Fitting a nanobody to a LytR/AlgR family response regulator

An exposed strand edge beside a hydrophobic patch poses a double problem: a partner must satisfy backbone hydrogen bonds while covering nonpolar side chains. This site, on a LytR/AlgR family response regulator transcription factor from Chryseobacterium, also had a rim of polar and charged residues. All structures and binding effects described here were computed, not measured.

Target sequence: MNRKVFIQEIVYFESRGNDVKMVLASSESIISKSTITDVEALLSGKNFVRIHRSFIINAQFVTAFNSNEVLLGIHHIPVGRSYKNEFNAFVTRISKGSVN

Starting nanobody: QVQLQESGGGLEQPGGSLRLSCATSGVPVSYLIMGWYRQAPGKQRELVATFSRSGRIDYADFVEGRFTISRDNAKNTVYLQMNGLRPEDTAVYYCHAEYIDLGPDEYYIYWGQGTQVTVSS

Predicted starting complex, target first:
């Protein structure tokens, strides 16, 4: 069905084969038929970062992190090995305690 | 508001051709991720072809070079040229689009109403 969502309500995207699951702050999930790479391009310049081959996160929702994962409230999102540079850049932007 | 209108479906013989059109309005088609999907009776909706904003095109394996997706920015329309039609291509074909409206920062997912393609056996 047709949907519209404020991007500030999107917590993260998860790749599921040829589909991408869009997880909202309301706990609703919406299926996008785009690839995660196309979604990443669509979100270019917004406060989203791809930290794993299967995950794009909204930086606005980060509550905690370490070298291996990011917490978005109750959601645990792994950091991919190939995405360490993107993750480190993200950590640098928020490292002054704004996450916690 | 984005609106999608499919046309060009119909009845064909095996080996025949059809050209599907998805006319879009409300946003330049070059701002959209566009795609064609199909659904046969009793089956799940499946990908046929996609056209990214950057111009990257992907096809499902079953297309086997028989279909071509294209975009005409001047007409704000995406096409699916279907050649070498087979009975198993019989389905409702749907146009699909996704984009972000930069004004309100809203993510949109749109589907057309579908156009029937029937290939006689």
């Amino acid at each position: 069905m047709n949907r519209k969502v404020f991007i500030q309500e999107i917590v993260y995207f998860e790749s599921r084969g040829n589909d991408v699951k869009m997880v909202l702050a309301s706990s609703e999930s919406i299926i996008s038929k785009s690839t995660i790479t196309d979604v990443e391009a669509l979100l270019s310049g917004k406060n989203f970062v791809r930290i794993h081959r299967s995950f794009i996160i909204n930086a606005q929702f980060v509550t905690a992190f370490n070298s291996n994962e990011v917490l978005l409230g109750i959601h645990h999102i792994p950091v991919g090995r190939s995405y360490k540079n993107e993750f480190n850049a993200f950590v640098t932007r928020i490292s002054k305690g704004s996450v916690n | 508001q984005v609106q999608l209108q499919e046309s060009g479906g119909g009845l064909e013989q095996p080996g025949g051709s059809l050209r599907l059109s998805c006319a879009t309005s409300g946003v330049p088609v070059s701002y959209l991720i566009m795609g064609w999907y199909r659904q046969a009776p009793g089956k799940q909706r499946e990908l046929v072809a996609t056209f990214s904003r950057s111009g990257r095109i992907d096809y499902a394996d079953f297309v086997e070079g028989r279909f071509t997706i294209s975009r005409d920015n001047a007409k704000n329309t995406v096409y699916l040229q279907m050649n070498g039609l087979r009975p198993e291509d019989t389905a409702v074909y749907y146009c699909h689009a996704e984009y972000i409206d930069l004004g309100p920062d809203e993510y949109y997912i749109y589907w057309g109403q579908g156009t029937q393609v029937t290939v006689s056996s």

Numbering runs sequentially along each chain, not by an antibody scheme. Initially, the binder's CDR3 paired with the backbone of target R3, V5 and I7, while CDR1 and CDR2 met the region around target D38 and L42. Each candidate was made from the current lead, the best design up to that point.

1. I33→T/Y108→G altered a CDR1 isoleucine resting on target S34, D38 and L42, and a CDR3 tyrosine lying against target K4. For this variant, predicted affinity improved greatly, and it became the current lead. Binder T33 now met target K33, and G108 only grazed the strand. Binder S54 gained a hydrogen bond to target D38 as R56 lost its salt bridge there, and binder T50 replaced Y37 against target K33. With so much rearranged, neither change could be credited alone.

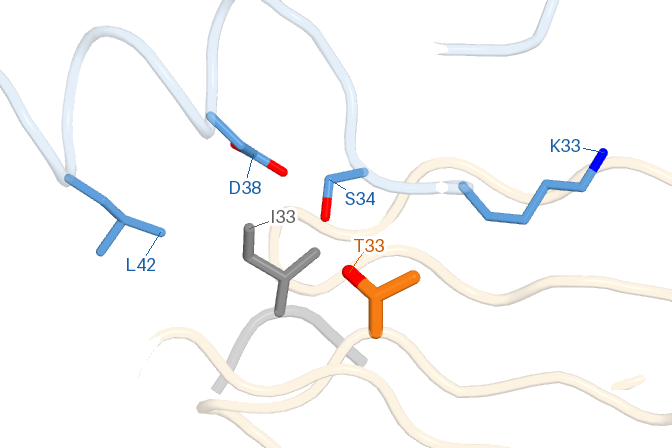
I33→T is shown with the old side chain in gray, the new one in orange, and target K33, S34, D38 and L42 in blue. In every panel, a dashed line is a polar contact in that particular model; only those that persist from model to model count as bonds in the text.

2. D101→N/Y107→K changed CDR3, where D101 brushed target I7, and Y107 paired with the backbone of target V5 and packed against V5 and M22. The candidate was predicted to bind far more loosely than the current lead. No reliable pose emerged, though a charged lysine would plausibly be costly on that nonpolar surface.

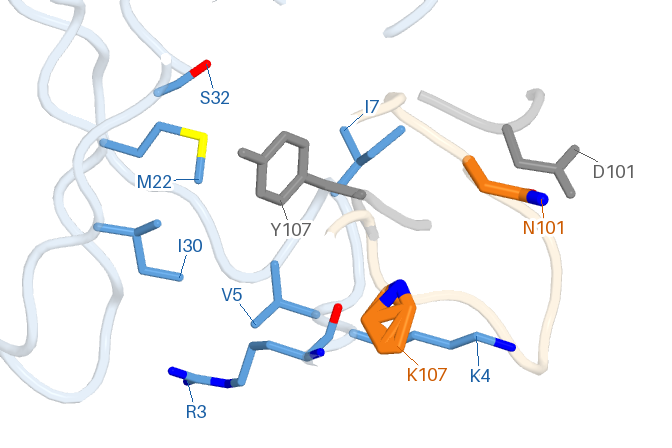
D101→N/Y107→K is overlaid on the earlier pose, near target V5, I7 and M22.

3. D105→Q/I109→D replaced CDR3 residues whose backbones bonded to target I7 and R3, respectively. D105 also formed a salt bridge with target K46. The pair seemed to hurt predicted binding badly. The complex could not be placed with confidence, so the loss of that bridge and the poor strand-forming tendency of aspartate at 109 remained only possible causes.

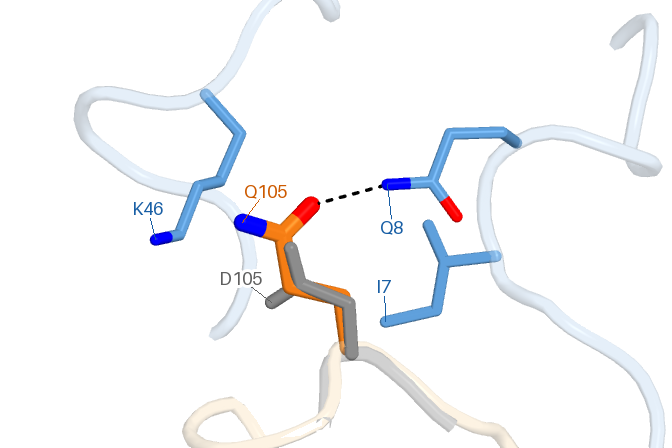
D105→Q appears beside target I7, Q8 and K46.

4. I100→F/D105→M enlarged a CDR3 residue touching target L42 and removed the charge paired with target K46. These changes appeared to enhance modelled affinity and were carried forward. F100 reached target I7, F13 and M22 as well as L42, while M105 kept the backbone bond and the packing against target I7 and K46. Broader hydrophobic burial probably outweighed the lost salt bridge, although neither change was tested alone.

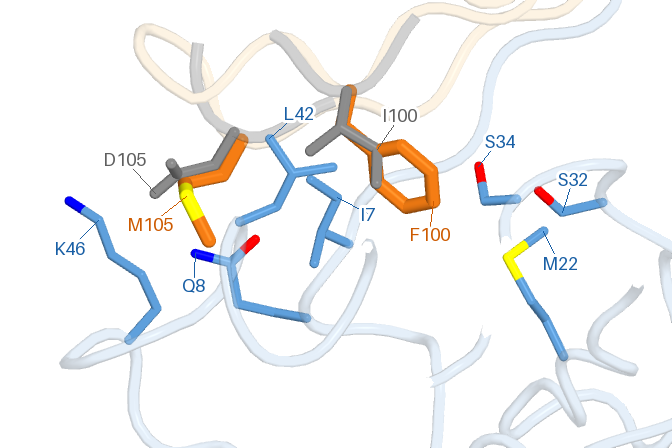
I100→F/D105→M is shown with target I7, M22, L42 and K46.

5. F100→V/Y110→W shrank the residue on the hydrophobic patch and enlarged a CDR3 ring lying against target N2 and K4. The modelled interface was much less stable, with no dependable pose. Valine was plausibly too short to cover the patch, but the bulk of tryptophan may also have mattered.

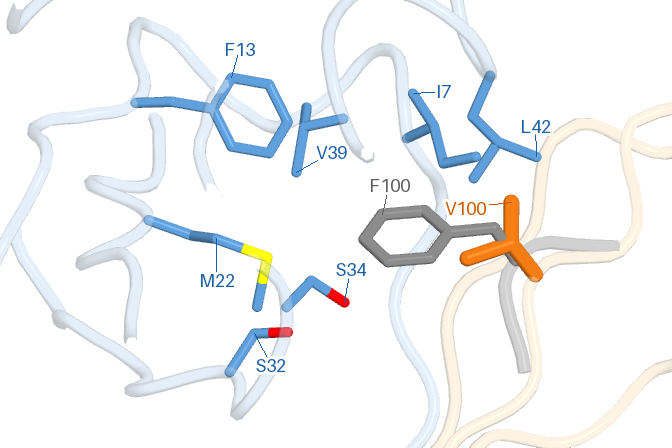
F100→V appears among target I7, F13, M22 and L42.

6. D101→I/M105→Y replaced an aspartate at the fringe of target I7 and the methionine lying along target I7 and K46. Predicted affinity declined sharply for this variant. Without a trustworthy pose, contacts offered no explanation. A rigid ring may have fitted poorly where flexible methionine had lain.

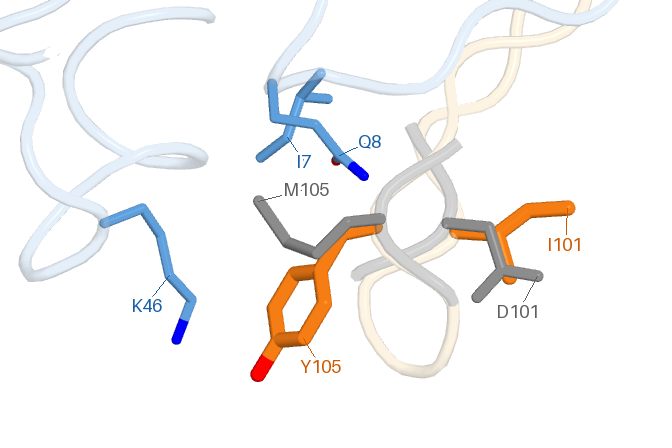
D101→I/M105→Y is shown near target I7, Q8 and K46.

7. T33→R/Y110→N altered the CDR1 contact with target K33 and the ring covering target N2 and K4. Binding was expected to be far looser than for the current lead. R33 still touched target K33, but N110 scarcely reached target N2, and binder T50 and S54 lost their contacts. Repulsion between neighbouring positive charges and loss of aromatic packing were both plausible causes.

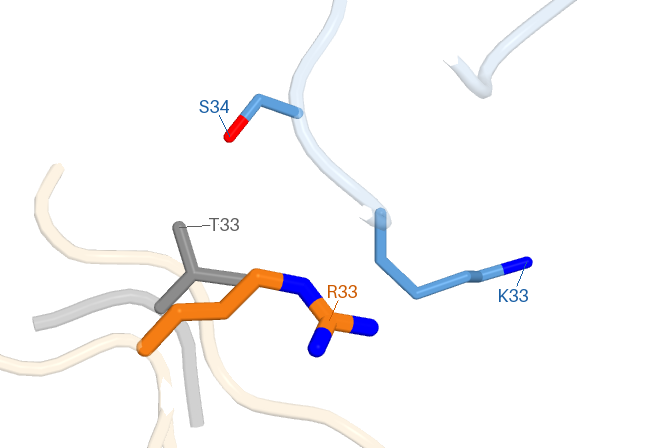
T33→R appears beside target K33 and S34.

8. P28→A/Y31→R/T33→I changed CDR1, where P28 and Y31 made no lasting target contact and T33 leaned on target K33. The combination seemed to help predicted binding and became the current lead. The restored isoleucine touched target K33 and S34, although binder S54 lost its bond to target D38. A28 and R31 stayed clear of the target. Better packing at 33 may have helped, but indirect effects on loop shape or charge could not be excluded.

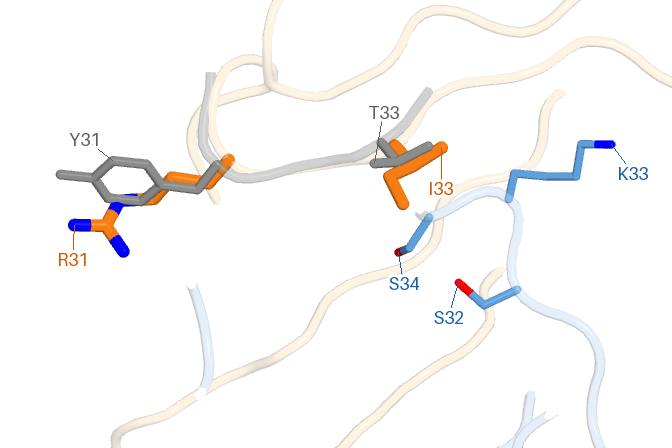
Y31→R/T33→I is shown with target S32, K33 and S34.

9. R56→L/L102→G/I109→D replaced a CDR2 arginine skimming target N18, K33 and T35, a CDR3 leucine on target L42, and the isoleucine paired with target R3. Together they appeared to diminish computed affinity greatly. L56 made no stable contact and G102 left target L42, while D109 kept its backbone pairing and added contacts with target R3. Lost leucine packing, a floppier loop or the cost of desolvating aspartate could have outweighed those additions.

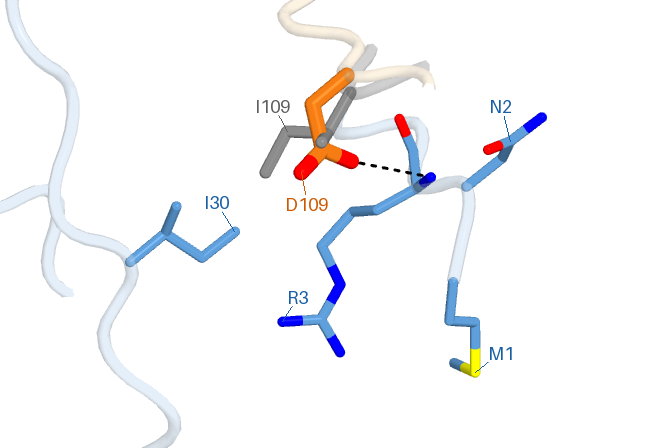
I109→D appears near target M1, N2, R3 and I30.

10. L102→M/Y107→W changed the leucine on target L42 and the tyrosine against target V5, M22 and I30. The resulting interface was predicted to be less stable. W107 kept its backbone bond and spread over target I7, I10, F13, M22, V39 and L43, but binder F100 lost target M22, and M102 hardly met L42. The larger ring may have competed with F100 for the same patch, so wider contact need not have meant a better fit.

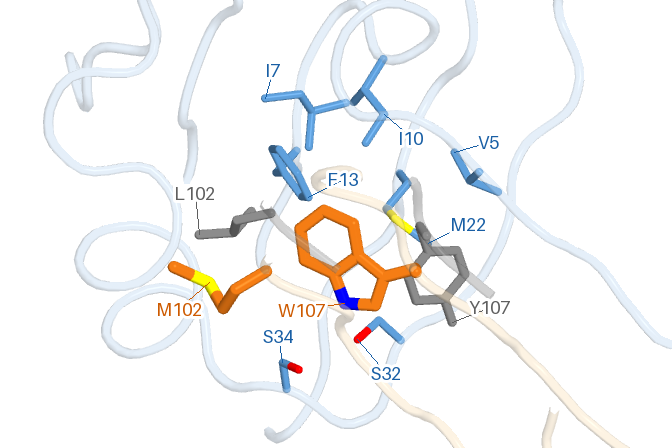
L102→M/Y107→W is shown with target V5, I7, I10, F13 and M22.

11. F100→L/G108→N replaced the ring on target I7, F13, M22 and L42, and the glycine grazing target R3 and K4. For this variant, computed affinity fell steeply. L100 touched target I7, L42 and L43 but missed F13 and M22, and binder Y107 lost its packing on target V5 and I30. N108 remained peripheral. Poorer filling of the patch was the likely cause, though it was not isolated.

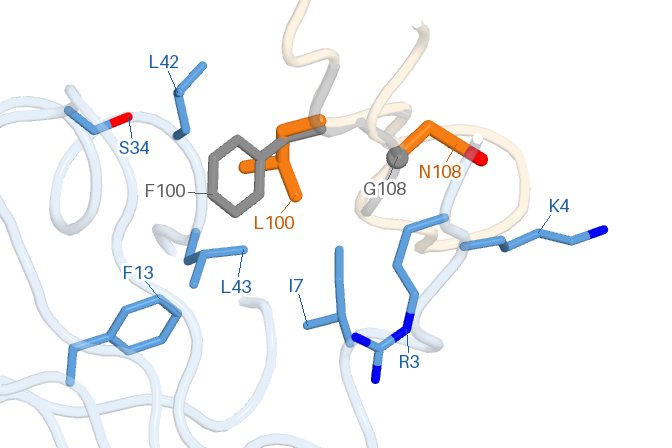
F100→L/G108→N appears with target R3, K4, I7, F13 and L42.

12. R53→S/Y107→R changed a CDR2 arginine lightly touching target S34, D38 and L42, and the tyrosine on target V5, M22 and I30. The prediction was for much looser binding than the current lead, and no credible pose was found. As with lysine earlier, a positive charge at 107 probably suited its hydrophobic neighbours poorly.

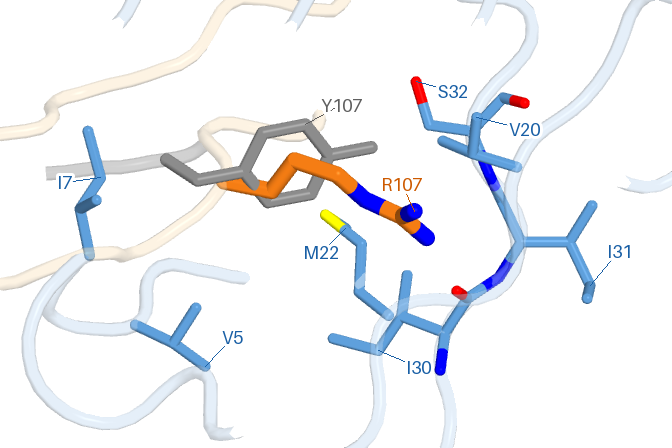
Y107→R is overlaid on the earlier pose, among target V5, I7, M22 and I30.

13. T50→E/M105→S/Y110→L altered a CDR2 threonine against target K33, the methionine along target I7, Q8 and K46, and the tyrosine on target N2 and K4. The set seemed to hurt modelled binding severely. E50 formed a salt bridge with target K33 and S105 a hydrogen bond with target Q8. However, packing at 105 vanished, L110 retained only target N2, and binder E106 lost its salt bridge to target K4. The new polar bonds apparently could not repay those losses.

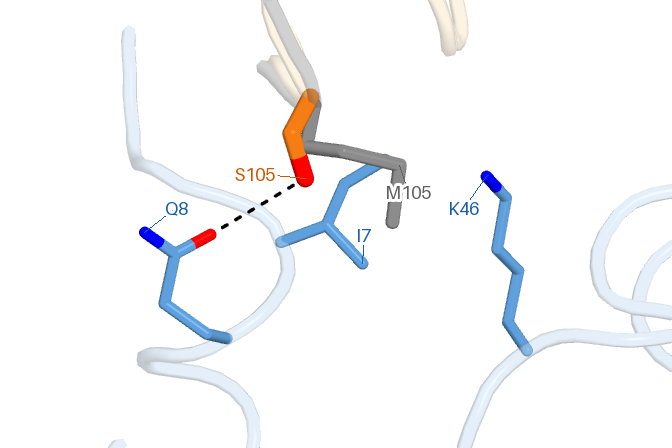
M105→S is shown beside target I7, Q8 and K46.

14. P104→N/G108→T replaced CDR3 residues in only glancing contact, P104 with target F6 and G108 with target R3 and K4. The changes appeared to leave predicted affinity about intact and were not kept. N104 made no persistent contact, while T108 settled against target K4. Both positions probably contributed too little packing for these modest side chains to matter.

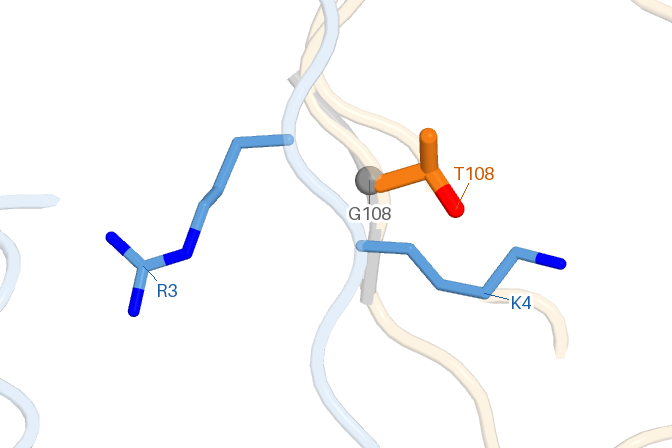
G108→T appears next to target R3 and K4.

15. F100→L/I109→E exchanged the ring on the hydrophobic patch for leucine and put an acid at the position paired with target R3. Afterwards the computed interface was far less stable, and its geometry was uncertain. Reduced burial at 100 and an unfavourable charge at 109 each fitted earlier candidates, but could not be separated.

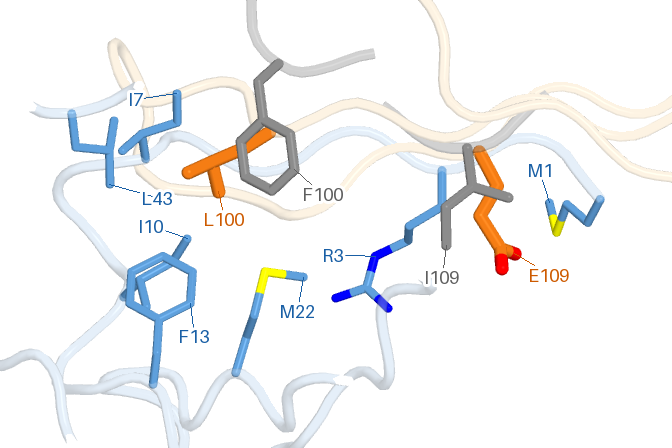
F100→L/I109→E is overlaid on the earlier pose, near target R3, I7, F13 and M22.

16. E98→Q/L102→Q changed a CDR3 glutamate hydrogen-bonded to target S32 and the backbone of K33, along with the leucine on target L42. Expected affinity declined greatly for this variant, and no pose was convincing. A neutral amide may have accepted those bonds less well than the carboxylate, while glutamine at 102 offered less nonpolar surface.

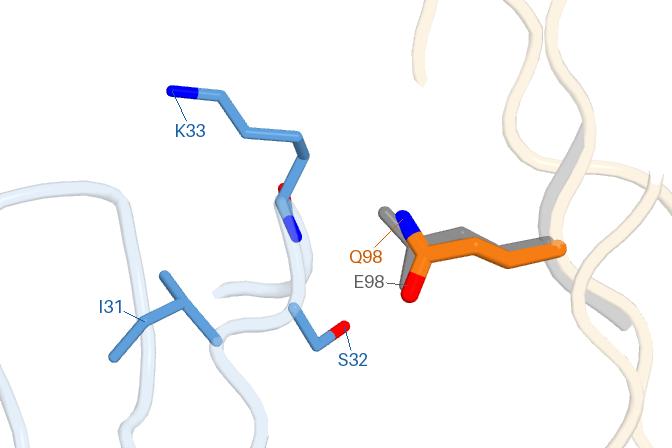
E98→Q is overlaid on the earlier pose, beside target I31, S32 and K33.

The best design overall was candidate 8, predicted to bind far better than the start. It carried P28→A/Y31→R/I100→F/D105→M/Y108→G, with position 33 back at isoleucine.

Final sequence: QVQLQESGGGLEQPGGSLRLSCATSGVAVSRLIMGWYRQAPGKQRELVATFSRSGRIDYADFVEGRFTISRDNAKNTVYLQMNGLRPEDTAVYYCHAEYFDLGPMEYGIYWGQGTQVTVSS

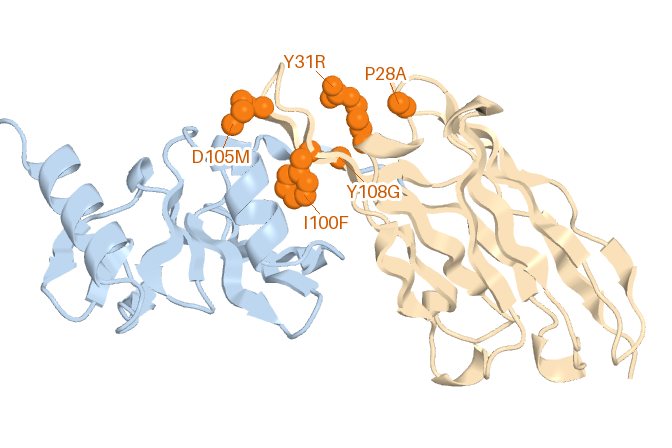
The final complex is shown with the target in pale blue, the binder in pale orange, and side chains differing from the start as orange spheres.

The predictions favoured a CDR3 that paired with target I7, V5 and R3 through the backbones of binder 105, 107 and 109, and covered the adjoining patch with F100 and Y107. Flexible M105 and nonpolar L102 extended that cover, while Y110 and framework W111 held the target's first residues. At the rim, the favoured design had E98 accepting hydrogen bonds, E106 bridging to target K4, and uncharged I33 and T50 against target K33. Binder 108 accommodated glycine or threonine.

Because changes always came in groups, the warnings are inferences. The predictions disfavoured smaller aliphatic residues at binder 100, positive charge or a larger ring at 107, acids at 109, replacement of Y110, and giving up well-fitted hydrophobic packing for extra polar bonds.